Designing a minibinder against a JAB domain protein

The target is a JAB domain-containing protein from the TACK group.

Target sequence: MKLMEIAFPRDLFEGLLQLAKDNHPHEIFLLLRGRMEKMTAYVEEFIFPIGTTFGLGFSGFSPYSLPLDPSIIGSVHSHPSGLPRPSIQDLHSFFGVIMVIVAYPYDLTSTAAYHKSGRMLKIRVI

Starting binder: MLGAFRHLVKYLDGREEVPVKELYRVFKAYLKENGIRPKDPLKAFRKVMKMLFPYYREKRAAQ

Backbone model:
């Protein structure tokens, strides 16, 4: 079995939550740079996406859906609605192997992580 | 704030993605060059990010 959890440095995770709070009720969307080690993905930093490949809900996919940088392991976005589950649109725009959702009120208990296979991942703050 | 936003938009022109900490470094360099010394630079940066997120969301949706 491959990936079972995703680990965030505490300062990075708290910064993410604050960005989501500051932008509420508007969504934020960032990419995750990190590394895989055994069954854990270690998030190292956030990447701000500019290009059209990262927001193409209508096309579903682009030639840039493959990572331009292999260290980009997934994405995170916020749900102002308070439901940390992927929408149909989220599933169509799944980037990389991990999707993290931070939902209102933007705390750990309102955050969920999903592997591309649909399996939930444990979230660890380190 | 508006000047820092415009500076970052210019910096991002032509790029596909940029590390958030690189944006923060560029933001701080802009503030220093213009003699702006906020009490909380990170909070000031988050205000600019609040402008950047919808700007690029709209730009991506228009294409």
């Amino acid at each position: 079995m491959k990936l079972m959890e995703i680990a965030f440095p505490r300062d990075l995770f708290e910064g993410l939550l604050q960005l989501a709070k500051d932008n509420h009720p508007h969504e934020i969307f960032l990419l995750l740079r990190g590394r895989m080690e055994k069954m854990t993905a270690y998030v190292e930093e956030f990447i701000f996406p500019i290009g059209t490949t990262f927001g193409l809900g209508f096309s579903g996919f682009s030639p840039y859906s493959l990572p331009l940088d292999p260290s980009i392991i997934g994405s995170v976005h916020s749900h102002p609605s308070g439901l940390p589950r992927p929408s149909i649109q989220d599933l169509h725009s799944f980037f990389g192997v991990i999707m993290v959702i931070v939902a209102y009120p933007y705390d750990l208990t309102s955050t969920a992580a999903y592997h591309k296979s649909g399996r939930m991942l444990k979230i660890r703050v380190i | 704030m508006l000047g820092a936003f415009r500076h970052l938009v210019k910096y991002l022109d032509g790029r596909e993605e940029v590390p958030v900490k690189e944006l923060y470094r560029v933001f701080k360099a802009y503030l220093k060059e213009n003699g702006i010394r906020p009490k909380d630079p990170l909070k000031a940066f988050r205000k600019v990010m609040k402008m950047l997120f919808p700007y690029y969301r709209e730009k991506r949706a228009a294409q």

All structures and binding effects reported here are predicted; none come from measurements.

The first design makes two swaps in the binder, L12F and K21R. Leu12, in the first helix, rests on target Phe48 and Ile50, and Lys21, in the second, forms a salt bridge with target Glu45. Together the swaps seem to enhance predicted affinity, so this design becomes the template for further changes. Phe12 only grazes Ile50, while Arg21 keeps the salt bridge and also lies against Glu45. Arginine's broad charged group may explain the gain, though neither swap is tried alone.

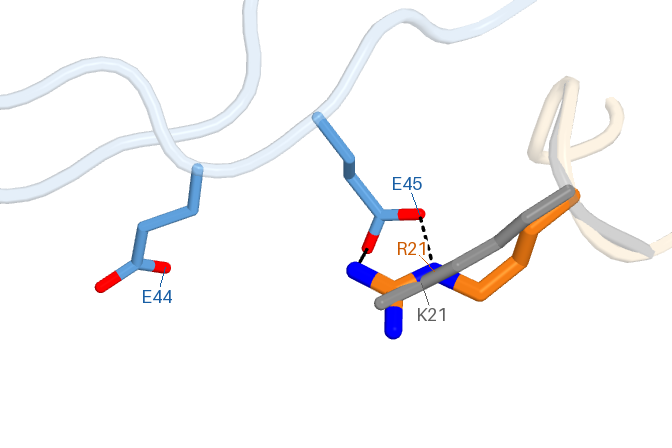
K21R beside target Glu44 and Glu45, with the old side chain in gray, the new one in orange and target residues in blue. The close-ups each come from a single predicted structure, whose polar contacts are dashed; the description keeps to bonds found in a majority of the models.

Next come E16D, E17R and F53Y. Loop residue Glu16 hydrogen-bonds backbone to backbone with target Ile50 and Gly51, strand residue Glu17 touches target Ile47 and Ile72, and third-helix Phe53 nestles among target Leu19, Ile28, Leu30 and Phe48. Checked in silico, this looks like a large downgrade. Asp16 keeps the backbone bonds and Arg17 meets target Leu31 and Ile47. Tyr53 bonds to the backbone of target Phe29 but leaves both leucines, so its hydroxyl may draw the ring out of a greasy pocket.

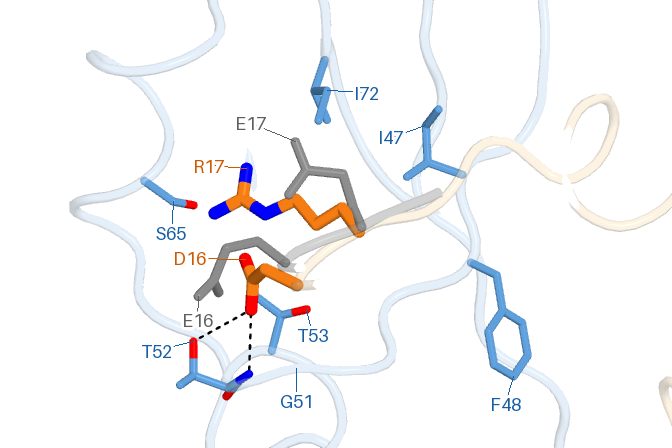
E17R and E16D near target Ile47, Gly51 and Ile72.

Another design combines E17P, V18A and R57P. Beside Glu17, Val18 pairs its backbone with target Phe48 and leans on Ile50; Arg57, in the third helix, brushes target Glu27. The predicted direction of binding is sharply downward. The binder shifts, Ala18 loses Ile50, and Glu16 loses its backbone bonds. Proline lacks a backbone NH and could distort either the strand or the helix.

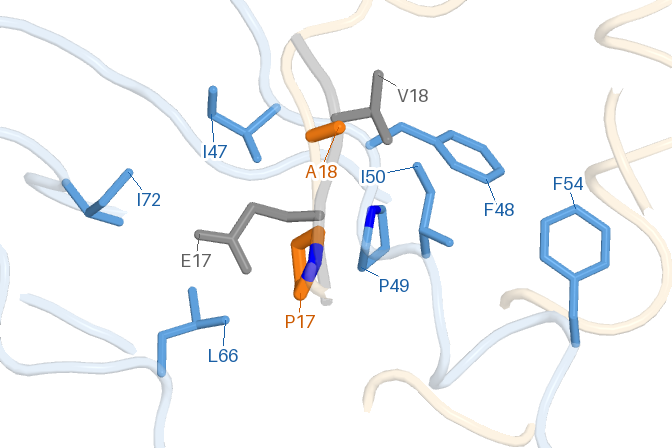
E17P and V18A near target Ile47, Phe48, Pro49 and Ile50.

R15E, E16D and P19A alter the loop and strand. Arg15 skims target Ile50 and Gly51, Glu16 bonds to their backbone, and Pro19 sits on target Ile47. Binding-wise, the variant is predicted to be badly impaired. It cannot be placed reliably on the target, so there are no contacts to explain why.

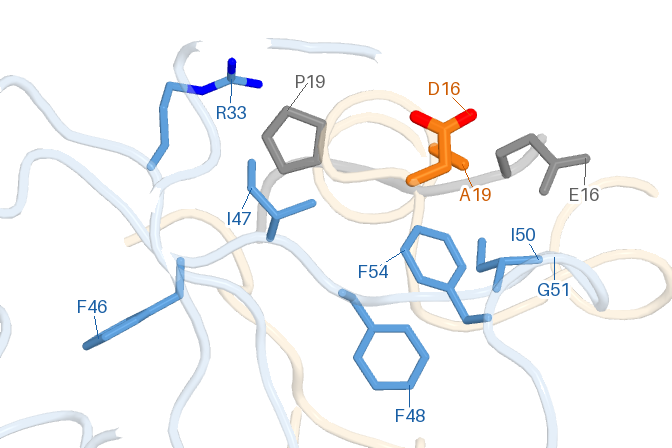
E16D and P19A laid onto the template's pose, near target Ile47, Ile50 and Gly51.

F53T by itself replaces the ring that sits among target Leu19, Ile28, Leu30 and Phe48. Relative to the template, modelled binding deteriorates. Thr53 makes only glancing contact with target Asn23, Glu27 and Phe48. Threonine is probably too small and polar to fill this hydrophobic pocket.

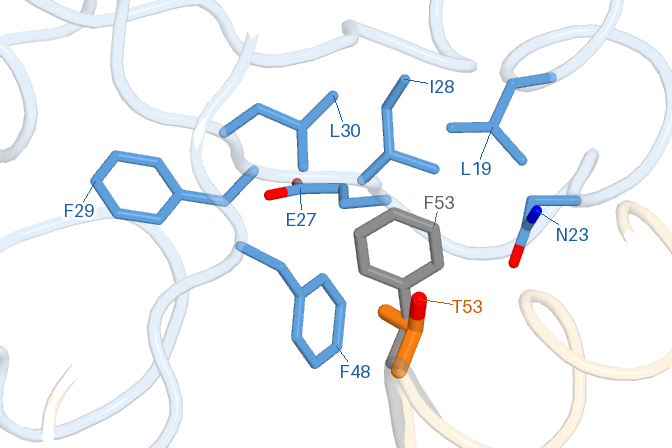
F53T among target Leu19, Ile28, Leu30 and Phe48.

P19L and F53Q change the binder's proline on target Ile47 and the same pocket-filling ring. They are expected to lower affinity greatly. Leu19 in the binder touches target Glu45 and Ile47. Gln53, like tyrosine, bonds to the backbone of target Phe29 while giving up the pocket's leucines. That hydrogen bond appears a poor exchange for nonpolar packing, although P19L may share the blame.

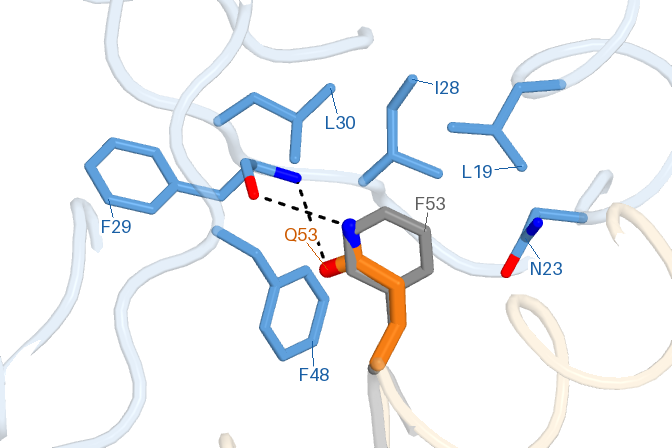
F53Q near target Ile28, Phe29 and Phe48.

R15W and R57I replace two peripheral arginines, one skimming target Ile50 and Gly51, the other target Glu27. The pair seems to diminish predicted affinity. Trp15 and Ile57 make the same faint contacts, which leaves the loss unexplained.

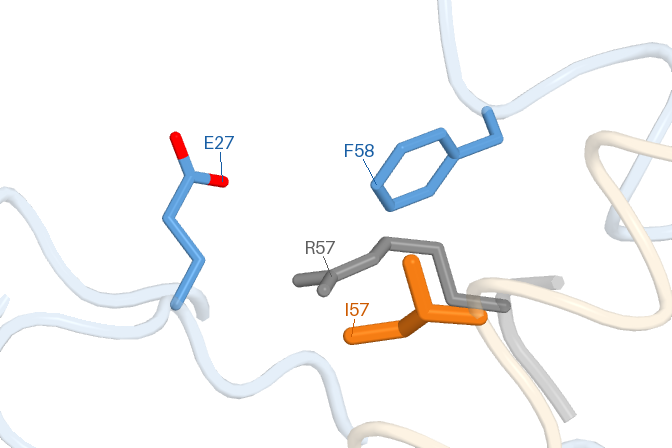
R57I near target Glu27 and Phe58.

E17A trims the strand glutamate that lies against target Ile47 and Ile72. In silico it looks like an upgrade, and it becomes the template. Ala17 lightly touches the target from Ile47 through Ile50. Removing a long, charged side chain from these nonpolar surroundings may let the strands pair at less cost.

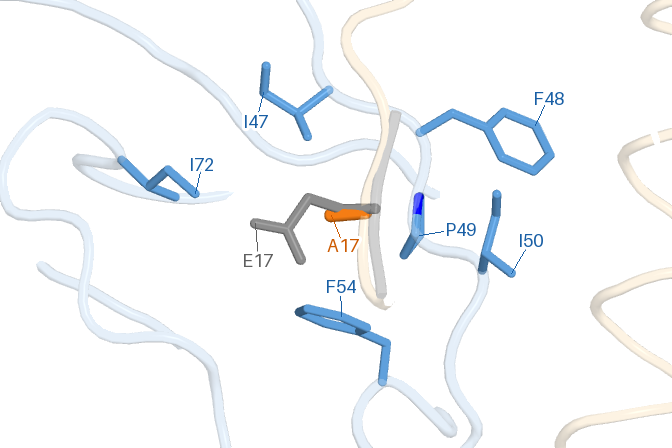
E17A near target Ile47, Phe48, Pro49, Ile50 and Ile72.

V18W enlarges the valine that pairs with target Phe48 and leans on Ile50. Computed binding heads steeply downward. Trp18 retains the backbone pairing but loses Ile50, and the binder's Arg21 no longer lies against target Glu45. The site likely needs a compact side chain that still reaches Ile50, with tryptophan too bulky and alanine too short.

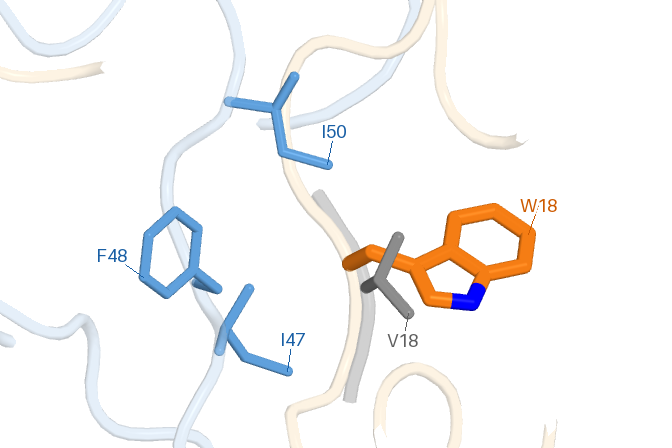
V18W beside target Ile47, Phe48 and Ile50.

The following design carries L23Y and K50A. Second-helix Leu23 contacts target Phe48, and third-helix Lys50 brushes target Asp22 and Asn23. The variant's predicted binding is impaired. Tyr23 still meets Phe48, and Ala50 only grazes Asn23. Crowding by tyrosine or losing a positive charge near Asp22 could be responsible, but the contacts do not settle it.

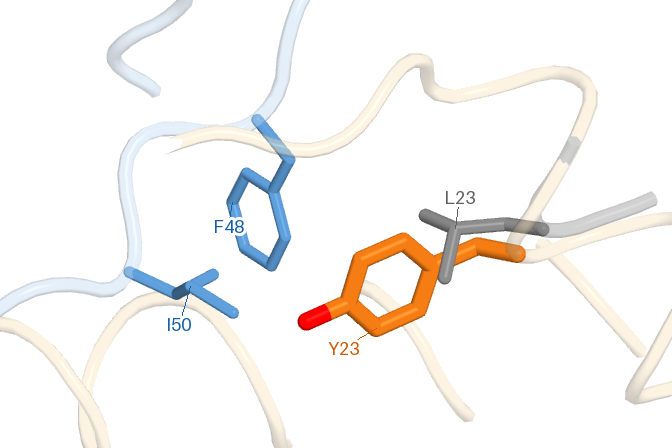
L23Y near target Phe48 and Ile50.

A17P, V18A and R37K come together. Ala17 and Val18 run along the target from Ile47 to Ile50, while loop residue Arg37 has no lasting target contact. Against the template, predicted binding weakens. Pro17 meets target Pro49, Ala18 loses Ile50, and Lys37 stays clear. Glu16 again loses its backbone bonds, as it did when Pro17 and Ala18 last appeared together, suggesting that this pair disturbs the adjoining loop.

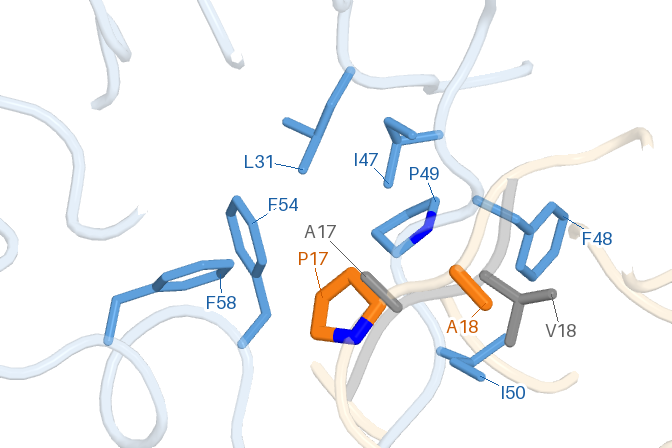
A17P and V18A near target Phe48, Pro49 and Ile50.

E16K and L52D both change charge. Glu16 now bonds to target Thr53 as well as the Ile50 and Gly51 backbone, and third-helix Leu52 rests on target Phe48. The swaps are expected to reduce affinity severely. No dependable bound arrangement emerges. Burying aspartate against an aromatic ring is a plausible cause, as is reversing the loop residue's charge.

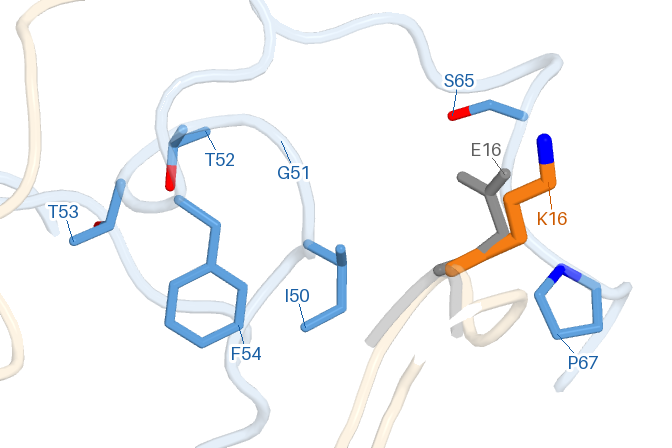
E16K near target Ile50, Gly51 and Thr53.

F53H and Y56K replace two aromatics in the third helix. Phe53 contacts target Asn23, Ile28, Leu30 and Phe48, and Tyr56 covers target Phe48 and Ile50. The combination seems to diminish predicted affinity drastically. The binder moves, His53 bonds to the backbone of target Phe29 and leaves Leu30, and Lys56 turns to target His26. Polar replacements probably leave the hydrophobic patch poorly covered.

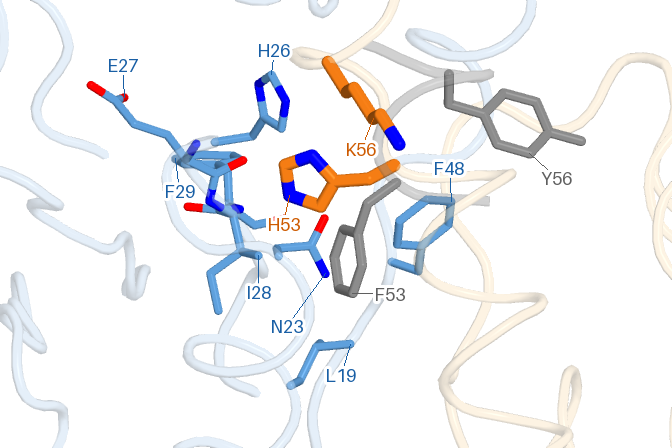
F53H and Y56K near target His26, Ile28, Phe29 and Phe48.

R57T shortens an arginine that, in this template, hydrogen-bonds to the backbone of target Glu27. In silico it looks like a wash, and the template stays. Thr57 merely brushes target His26, so the lost bond at the interface edge appears dispensable.

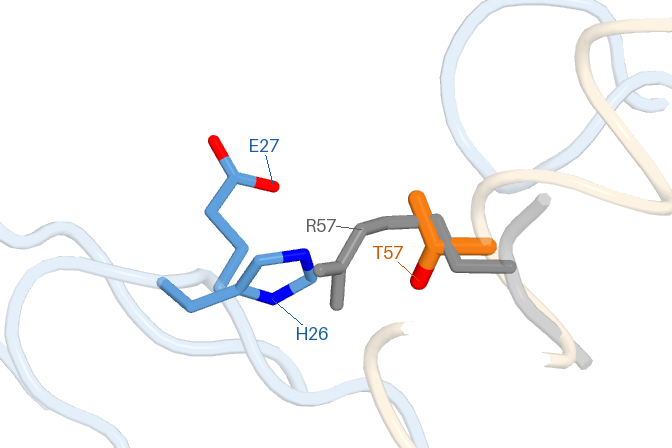
R57T near target His26 and Glu27.

A17S adds a hydroxyl to the alanine lightly touching target Ile47 through Ile50. Predicted binding moves in neither direction, and alanine is retained. Ser17 contacts target Phe54. Small size may matter more here than being strictly nonpolar.

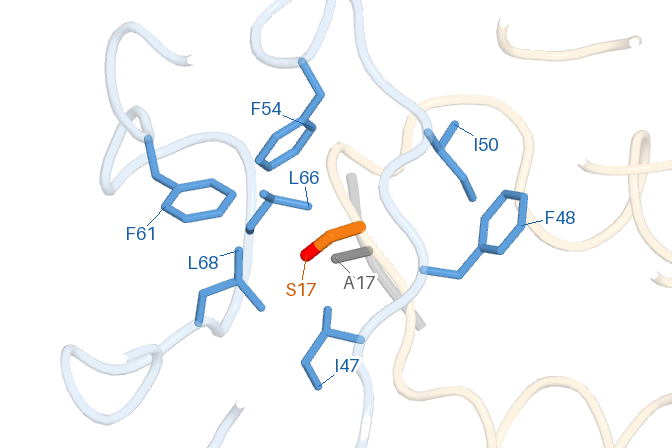
A17S near target Ile47, Ile50 and Phe54.

P19I and R21Y replace the proline on target Ile47 and the arginine paired with target Glu45. The variant is predicted to be heavily impaired, and no trustworthy placement is found. Tyrosine cannot form the salt bridge, which may matter, but every design that replaces Pro19 also fares badly, always with other swaps present.

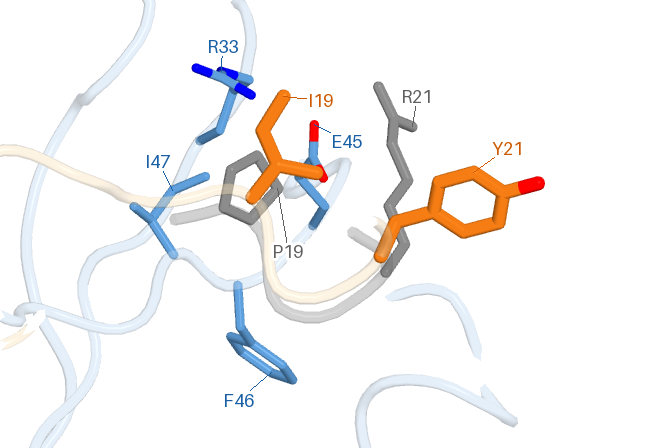
R21Y and P19I laid onto the template's pose, near target Glu45 and Ile47.

Then come F12A, R15K and P54A. Phe12 now rests on target Ile50, Arg15 skims Ile50 and Gly51, and third-helix Pro54 grazes target Asn23. Modelled binding improves, making this the new template. Ala12 still reaches Ile50, Lys15 behaves like the arginine, and Ala54 has no lasting target contact. The binder's Lys50 gains a bond to the backbone of target Asp22. Removing proline may regularize the helix, but no swap can be credited alone.

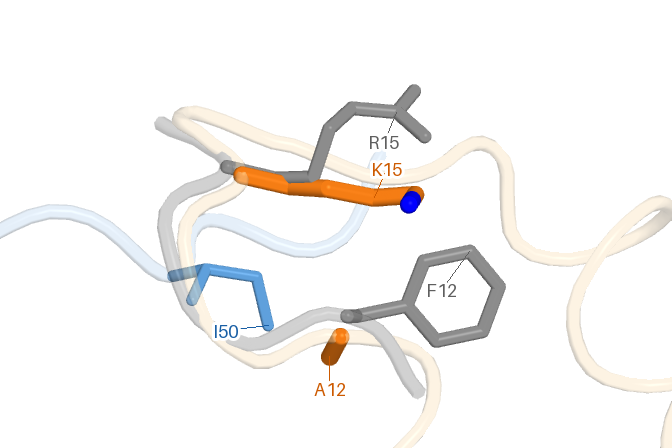
R15K and F12A near target Ile50.

R46S and R60Y replace two third-helix arginines. Arg46 touches target Gln18 and forms a salt bridge with Asp22; Arg60 bonds to the backbone of target Pro49, Ile50 and Phe54 and lies on Phe54 and Gly55. The swaps are expected to lower affinity substantially. Ser46 keeps just a hydrogen bond to Asp22, and Tyr60 only rests on Gly55. Both likely lack the reach and spread of hydrogen-bond donors that arginine offers.

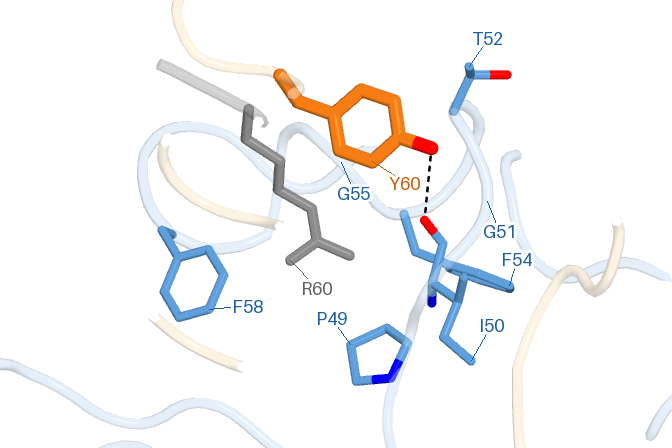
R60Y near target Pro49, Ile50, Phe54 and Gly55.

The best design overall is the last template, which differs from the start by L12A, R15K, E17A, K21R and P54A. It is predicted to bind far better than the starting binder, with a confidently modelled interface.

Final binder: MLGAFRHLVKYADGKEAVPVRELYRVFKAYLKENGIRPKDPLKAFRKVMKMLFAYYREKRAAQ

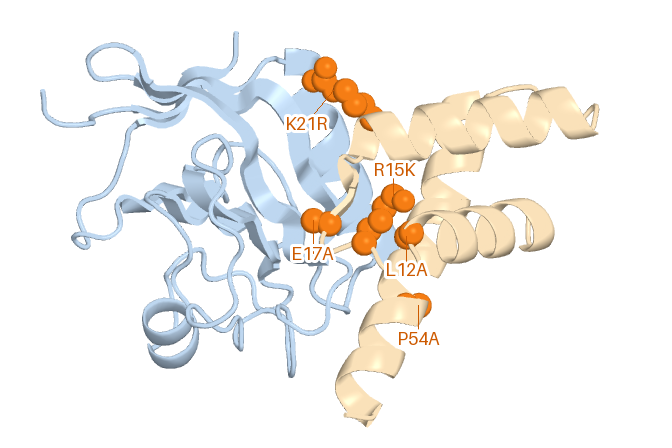
The final complex, with the target in pale blue, the binder in pale orange and side chains that differ from the start as orange spheres.

The predictions favor a binder that pairs its backbone with the target's exposed strand and adjoining loop: Val20 with Phe46, Val18 with Phe48, and Glu16 with Ile50 and Gly51. Along this stretch they favor alanine or serine at binder position 17 and compact valine at 18, with Pro19 left in place. Bulk at 18 and the Pro17 and Ala18 combination are best avoided.

Target Phe48 and its neighbors call for hydrophobic cover, supplied by the binder's Leu23, Met49, Leu52, Phe53 and Tyr56. Position 53 does best with phenylalanine, which reaches target Ile28 and Leu30. Every more polar replacement appears in a design predicted to bind less well, even when it gains a hydrogen bond.

Around this core, the predictions favor keeping long, positively charged binder side chains: Arg21 for target Glu45, Arg46 for target Asp22, and Arg60 for the backbone of the target loop around Ile50. Their support comes from combined swaps, so individual contributions remain uncertain. Binder positions 12 and 57 appear to need no large side chain.